Client: My target is a bacterial single-stranded DNA-binding protein: MNINQLVVAGRLTKDAENSQTQKGTSMSKFRLAVNDRRNDDTLFLNVLCFGKMAEALGPHLNKGLLVGVQGKLKIDDYEDKEGVKRTSVCVMADDISLGPKNGDGASKSKSSESSDESVPF

The starting binder is a nanobody: QVQLVESGGGLVQAGGSLRLSCAASGSISSLNFMGWYRQAPGKQRELVAAIDSGGSTNYADSVKGRFTISRDNAKNTVYLQMNSLKPGDTAVYYCNLEQFYFDDIRDYWGQGTQVTVSS

Structure prediction before any mutation:
Amino acid sequence: MNINQLVVAGRLTKDAENSQTQKGTSMSKFRLAVNDRRNDDTLFLNVLCFGKMAEALGPHLNKGLLVGVQGKLKIDDYEDKEGVKRTSVCVMADDISLGPKNGDGASKSKSSESSDESVPF
Amino acid sequence: QVQLVESGGGLVQAGGSLRLSCAASGSISSLNFMGWYRQAPGKQRELVAAIDSGGSTNYADSVKGRFTISRDNAKNTVYLQMNSLKPGDTAVYYCNLEQFYFDDIRDYWGQGTQVTVSS
């Protein structure tokens, strides 16, 4: 059985770092503050995003934005270039959903229109 | 700290097949991309195929439908099945491993294996 899925929602602690890998794949790195309402606690979680999702969303991933992230948890111990032992904890995002942060008035979905008048889009 | 050992290159007639293998040993992150690049004389190195640790693949347009990349995560080994080979596929093929730690990205290359396709 292979199950590795993490689903969280939180706000970016600062603007995402957008870059490319050596192979030219778009990459976006950011950190989420995830609040636990039960005990007024905050979890900080690192997120990596690659490819078309990083290219499309990266410029919009700004400090304070609410996002939902679905992905795979990755934990690796390693030594950095100075020989210091480190642990990398991050989520490789499979999907990122932007929270309600529109000011243009088109915030509601129009997929379920009233049956009287049909404007399909 | 990471070694990449390529095998399976050689001389083959046009229309033939070869299977390349690359085994990675050492400290391998759980988030990594493995792949194959090639470089023909007088040309820049180009991506042929890549596969991530979850099995998602990417191919150059020139090899789609002819080449298949796969990996065995237990052995940290990537394979390239090359079918319907053309003289234009003649190149040195390099194995690549790119490892992602949140604060550190590391890139490793094999020494290359020659593939020669005769007409």

How does it sit?

Consultant: Every structure and effect on binding here is a computer prediction, not a laboratory measurement. Numbering is sequential along each chain, without an antibody scheme.

The binder's CDR3 lies across the target's strands. Its F100 touches target T21, M27 and F50, and its Y101 meets target D76, Y78 and S88. Binder F102 rests among target K29, N46, L48 and C90, with backbone hydrogen bonds to K29 and S88. In CDR1, S30 hydrogen-bonds to target D76, while L31 and F33 lean on target F50.

Client: What happens if the binder takes Y to D at position 101 and F to L at position 102?

Consultant: This variant is expected to hurt binding badly. It has no reliable placement, so its contacts are unknown. Removing aromatic rings and putting an acid near target D76 are both plausible causes.

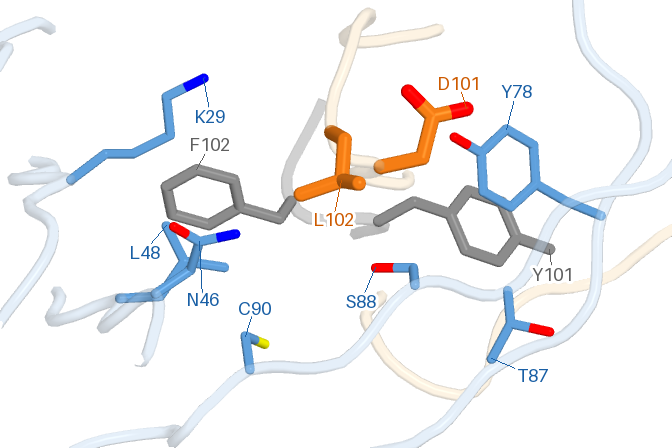
Y to D at position 101 and F to L at position 102, with old side chains gray, new ones orange, and target residues, including K29, L48 and Y78, blue. Only one of the repeated predictions is pictured each time, with dashes for its possible hydrogen bonds; only those that persist from model to model count as bonds in the text.

Client: And F to L at position 33 with F to S at position 100?

Consultant: That is expected to hurt greatly. Binder L33 trades target F50 for T21 and K23. The small S100 still reaches target F50 but loses T21 and M27, and binder S30 loses its hydrogen bonds to target D76.

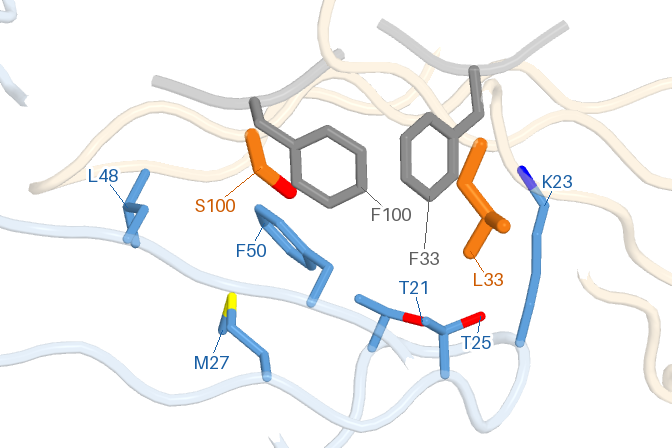
F to L at position 33 and F to S at position 100, near target T21, M27 and F50.

Client: What about Y to D at position 101 with D to L at position 103?

Consultant: The pair is expected to hurt severely, and no dependable pose emerges. Binder D103 only grazes the target to begin with, so I suspect the loss of Y101, though it is not isolated.

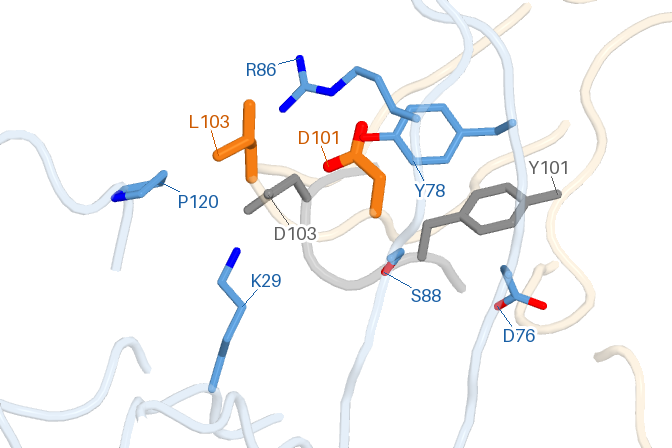
Y to D at position 101 and D to L at position 103, near target K29, D76 and Y78.

Client: F to E at position 33, alone?

Consultant: This substitution is expected to help, and the variant becomes the incumbent, the best design so far and the base for further changes. Where F33 touches target F50, E33 hydrogen-bonds to target T21 and T25 and lies against K23. A carboxylate probably suits those hydroxyls and the nearby positive charge.

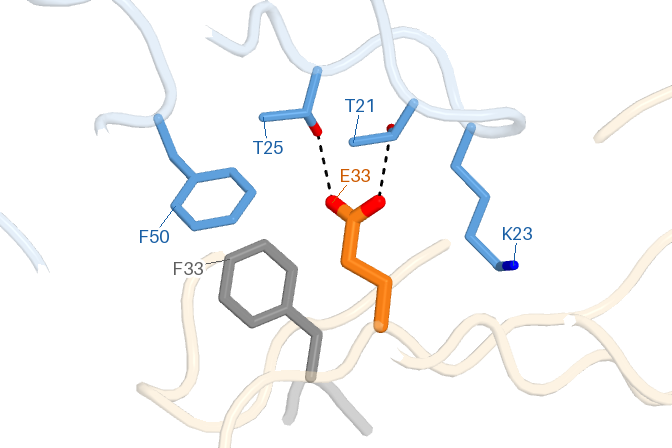
F to E at position 33, with target T21, K23, T25 and F50.

Client: How about S to R at position 29 and F to L at position 102?

Consultant: Together they are expected to hurt considerably. Binder R29 gains a salt bridge to target D76, but neighboring S30 loses its hydrogen bonds there. L102 keeps side-chain contact only with target N46 and L48 and drops the backbone bond to S88, suggesting that leucine underfills the site.

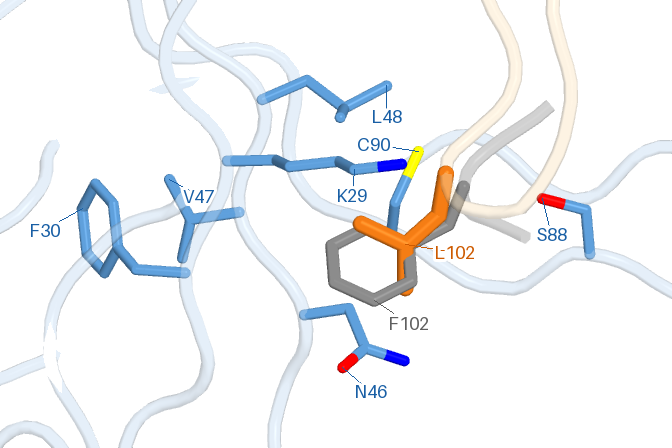
F to L at position 102, with target K29, N46, L48 and S88.

Client: Y to L at position 101, plus R to N at position 106?

Consultant: That combination is expected to hurt. L101 touches the same target residues as the tyrosine, while N106 gives up the hydrogen bond to target E79's backbone and shifts from D80 to K81. Either substitution could be responsible.

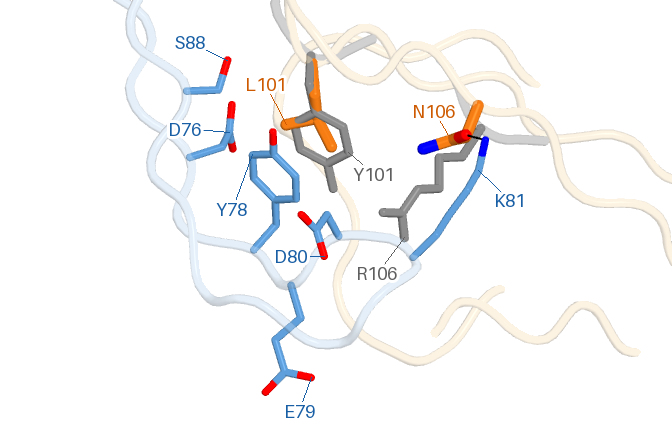
Y to L at position 101 and R to N at position 106, near target Y78, E79 and K81.

Client: What of E to M at position 98 with F to I at position 100?

Consultant: They are expected to hurt. Methionine cannot keep glutamate's hydrogen bond to the backbone of target Q22. I100 retains target F50 but not T21 or M27, perhaps lacking the ring's reach.

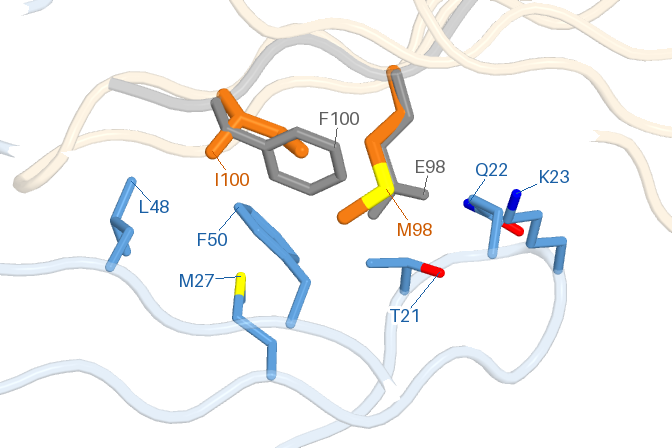
E to M at position 98 and F to I at position 100, near target Q22, M27 and F50.

Client: And L to I at position 31 with D to S at position 107?

Consultant: These are expected to help, and both join E33 in the incumbent. I31 adds target F50 while keeping K74 and M92. S107 hydrogen-bonds to target Q22, which the aspartate only brushes. The credit cannot be divided between them.

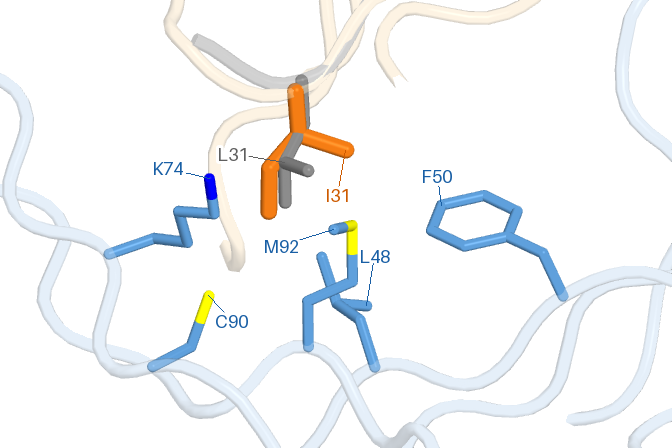
L to I at position 31, with target F50, K74 and M92.

Client: E to W at position 98 and F to Q at position 102?

Consultant: This variant is expected to hurt sharply. W98 loses the hydrogen bond to target Q22. Q102 gains one to target V89's backbone but gives up packing against K29, F30 and L48, which may be a poor exchange.

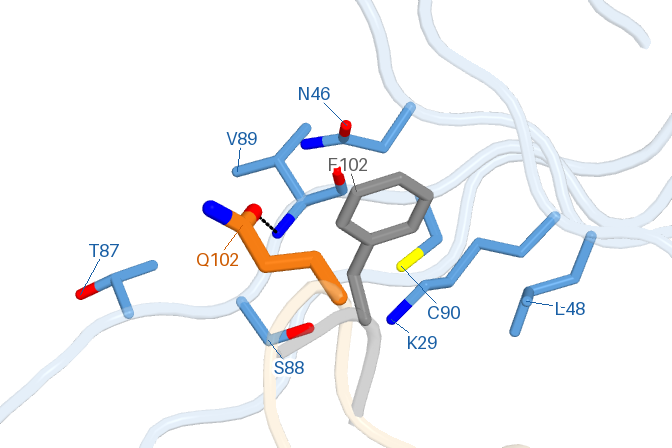
F to Q at position 102, with target K29, L48 and V89.

Client: What does F to W at position 102 do by itself?

Consultant: Predicted binding is essentially unchanged, so the incumbent keeps F102. Tryptophan preserves the backbone bonds and packing, and also reaches target V47 without evident benefit.

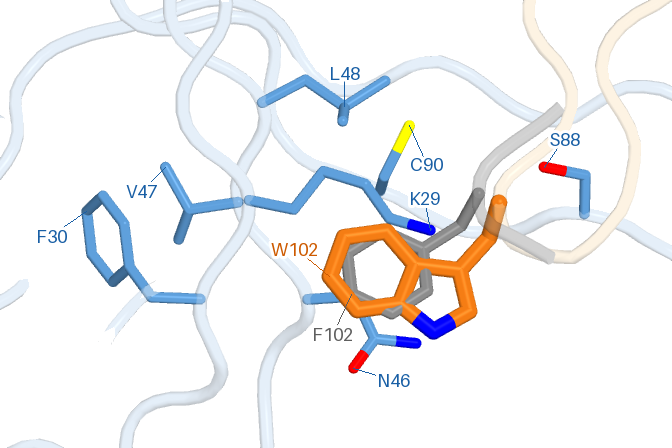
F to W at position 102, with target F30, V47 and L48.

Client: Suppose F to W at position 102 comes with D to L at position 52?

Consultant: The pair is expected to help, and both enter the incumbent. In CDR2, D52 has no lasting contact, whereas L52 meets target F50. W102 adds target C90, and binder I31 gains target L48. Since tryptophan alone is neutral, the gain probably comes from leucine against the hydrophobic ring, or from the combination.

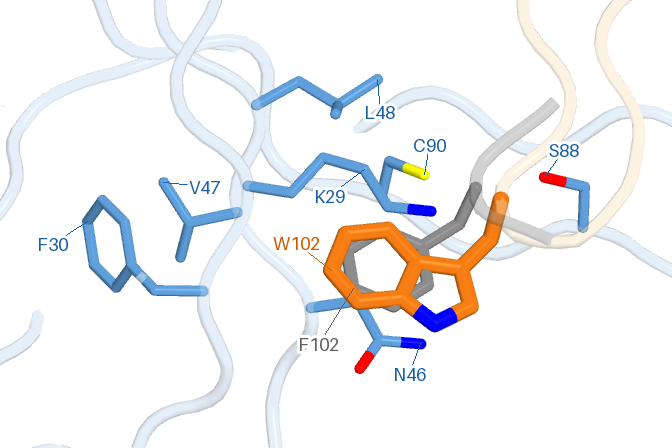
F to W at position 102, with target K29, L48 and C90.

Client: Then F to L at position 100 and Y to D at position 101?

Consultant: Those are expected to hurt. L100 loses target M27. D101 forfeits the tyrosine's packing and sits close to target D76, where the negative charges likely repel.

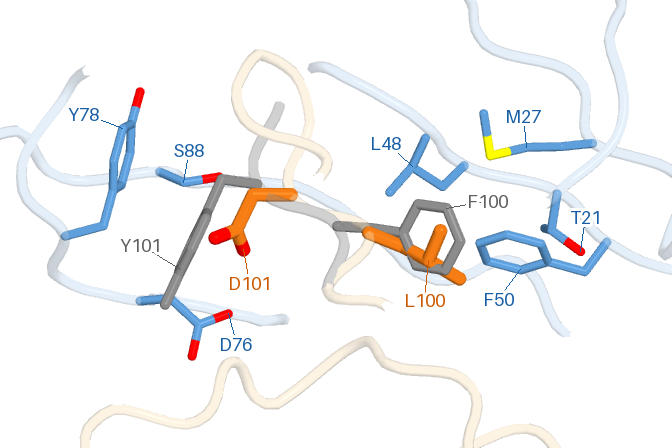
F to L at position 100 and Y to D at position 101, near target M27, D76 and Y78.

Client: S to F at position 29 with L to W at position 97?

Consultant: That is expected to hurt. Binder F29 settles against target D76 and S88, but binder Y101 loses touch with D76, so the rings may compete for room. W97 finds no stable partner, where leucine skims target K23.

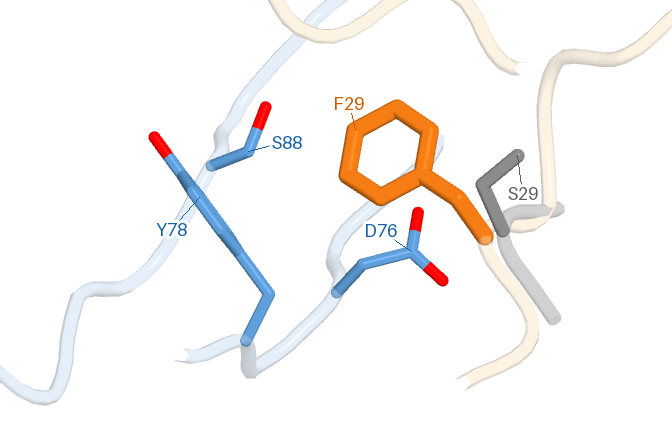
S to F at position 29, with target D76, Y78 and S88.

Client: How about S to T at position 30?

Consultant: It is expected to make little difference, and the incumbent stays. Threonine keeps serine's hydrogen bonds to target D76, and its added packing there brings no apparent gain.

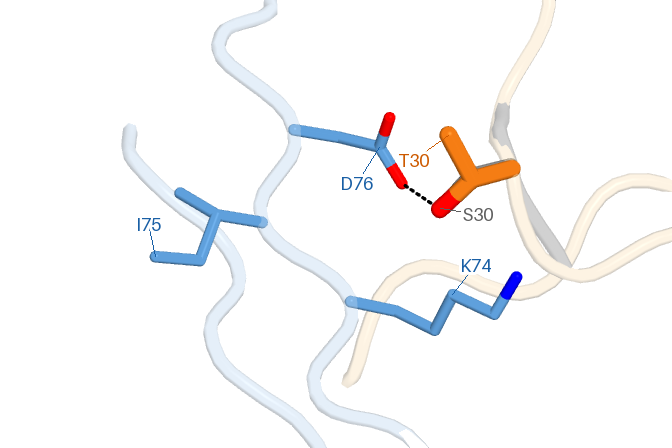
S to T at position 30, with target K74, I75 and D76.

Client: M to D at position 34 and W to Y at position 102?

Consultant: The expected effect is about neutral, so neither is kept. Position 34 hardly reaches target K23 either way. Y102 retains tryptophan's contacts and adds a hydrogen bond to target F30's backbone, while binder I31 loses target L48.

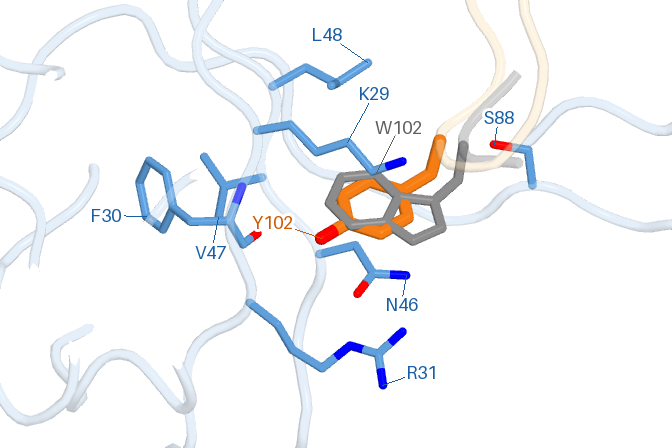
W to Y at position 102, with target K29, F30 and L48.

Client: And F to S at position 100 with Y to F at position 101?

Consultant: This is expected to hurt a great deal. F101 keeps the tyrosine's partners, but S100 loses target T21 and M27 and scarcely meets F50. That points to position 100, though the pair cannot prove it.

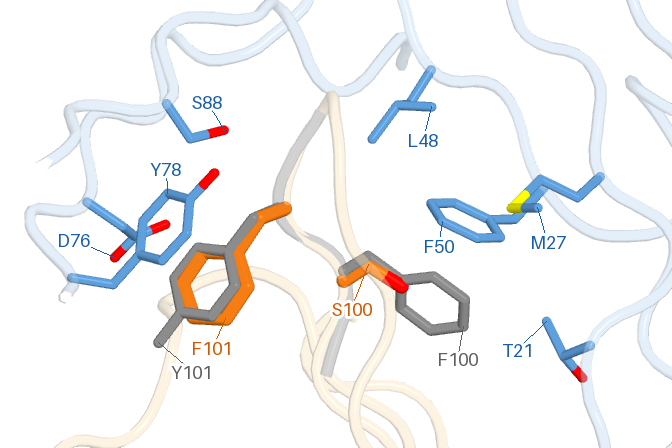
F to S at position 100 and Y to F at position 101, near target M27, F50 and Y78.

Client: Which design comes out best?

Consultant: The incumbent with I31, E33, L52, W102 and S107, predicted to bind far better than the start: QVQLVESGGGLVQAGGSLRLSCAASGSISSINEMGWYRQAPGKQRELVAAILSGGSTNYADSVKGRFTISRDNAKNTVYLQMNSLKPGDTAVYYCNLEQFYWDDIRSYWGQGTQVTVSS

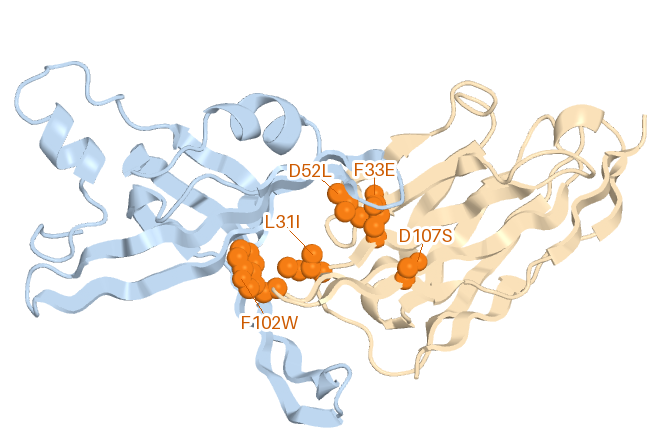
The final complex, with the target pale blue, the binder pale orange, and side chains that differ from the start as orange spheres.

Client: So what does this target want from a binder?

Consultant: The predictions favor an aromatic stretch in CDR3: F100 spanning target T21, M27 and F50, Y101 against target D76 and Y78, and F, W or Y at position 102 beside target K29 and L48. They also favor the hydrophobic I31 and L52 around target F50. The polar contacts come from an acid at position 33 facing target T21, K23 and T25, a small hydroxyl side chain at position 30 for target D76, and E98 and S107 bonding to target Q22.

They disfavor aspartate at position 101, non-aromatic residues at positions 100 to 102, bulky residues at position 29 and hydrophobic replacements for E98. Those cautions all come from paired substitutions, so the blame at any single position remains an inference.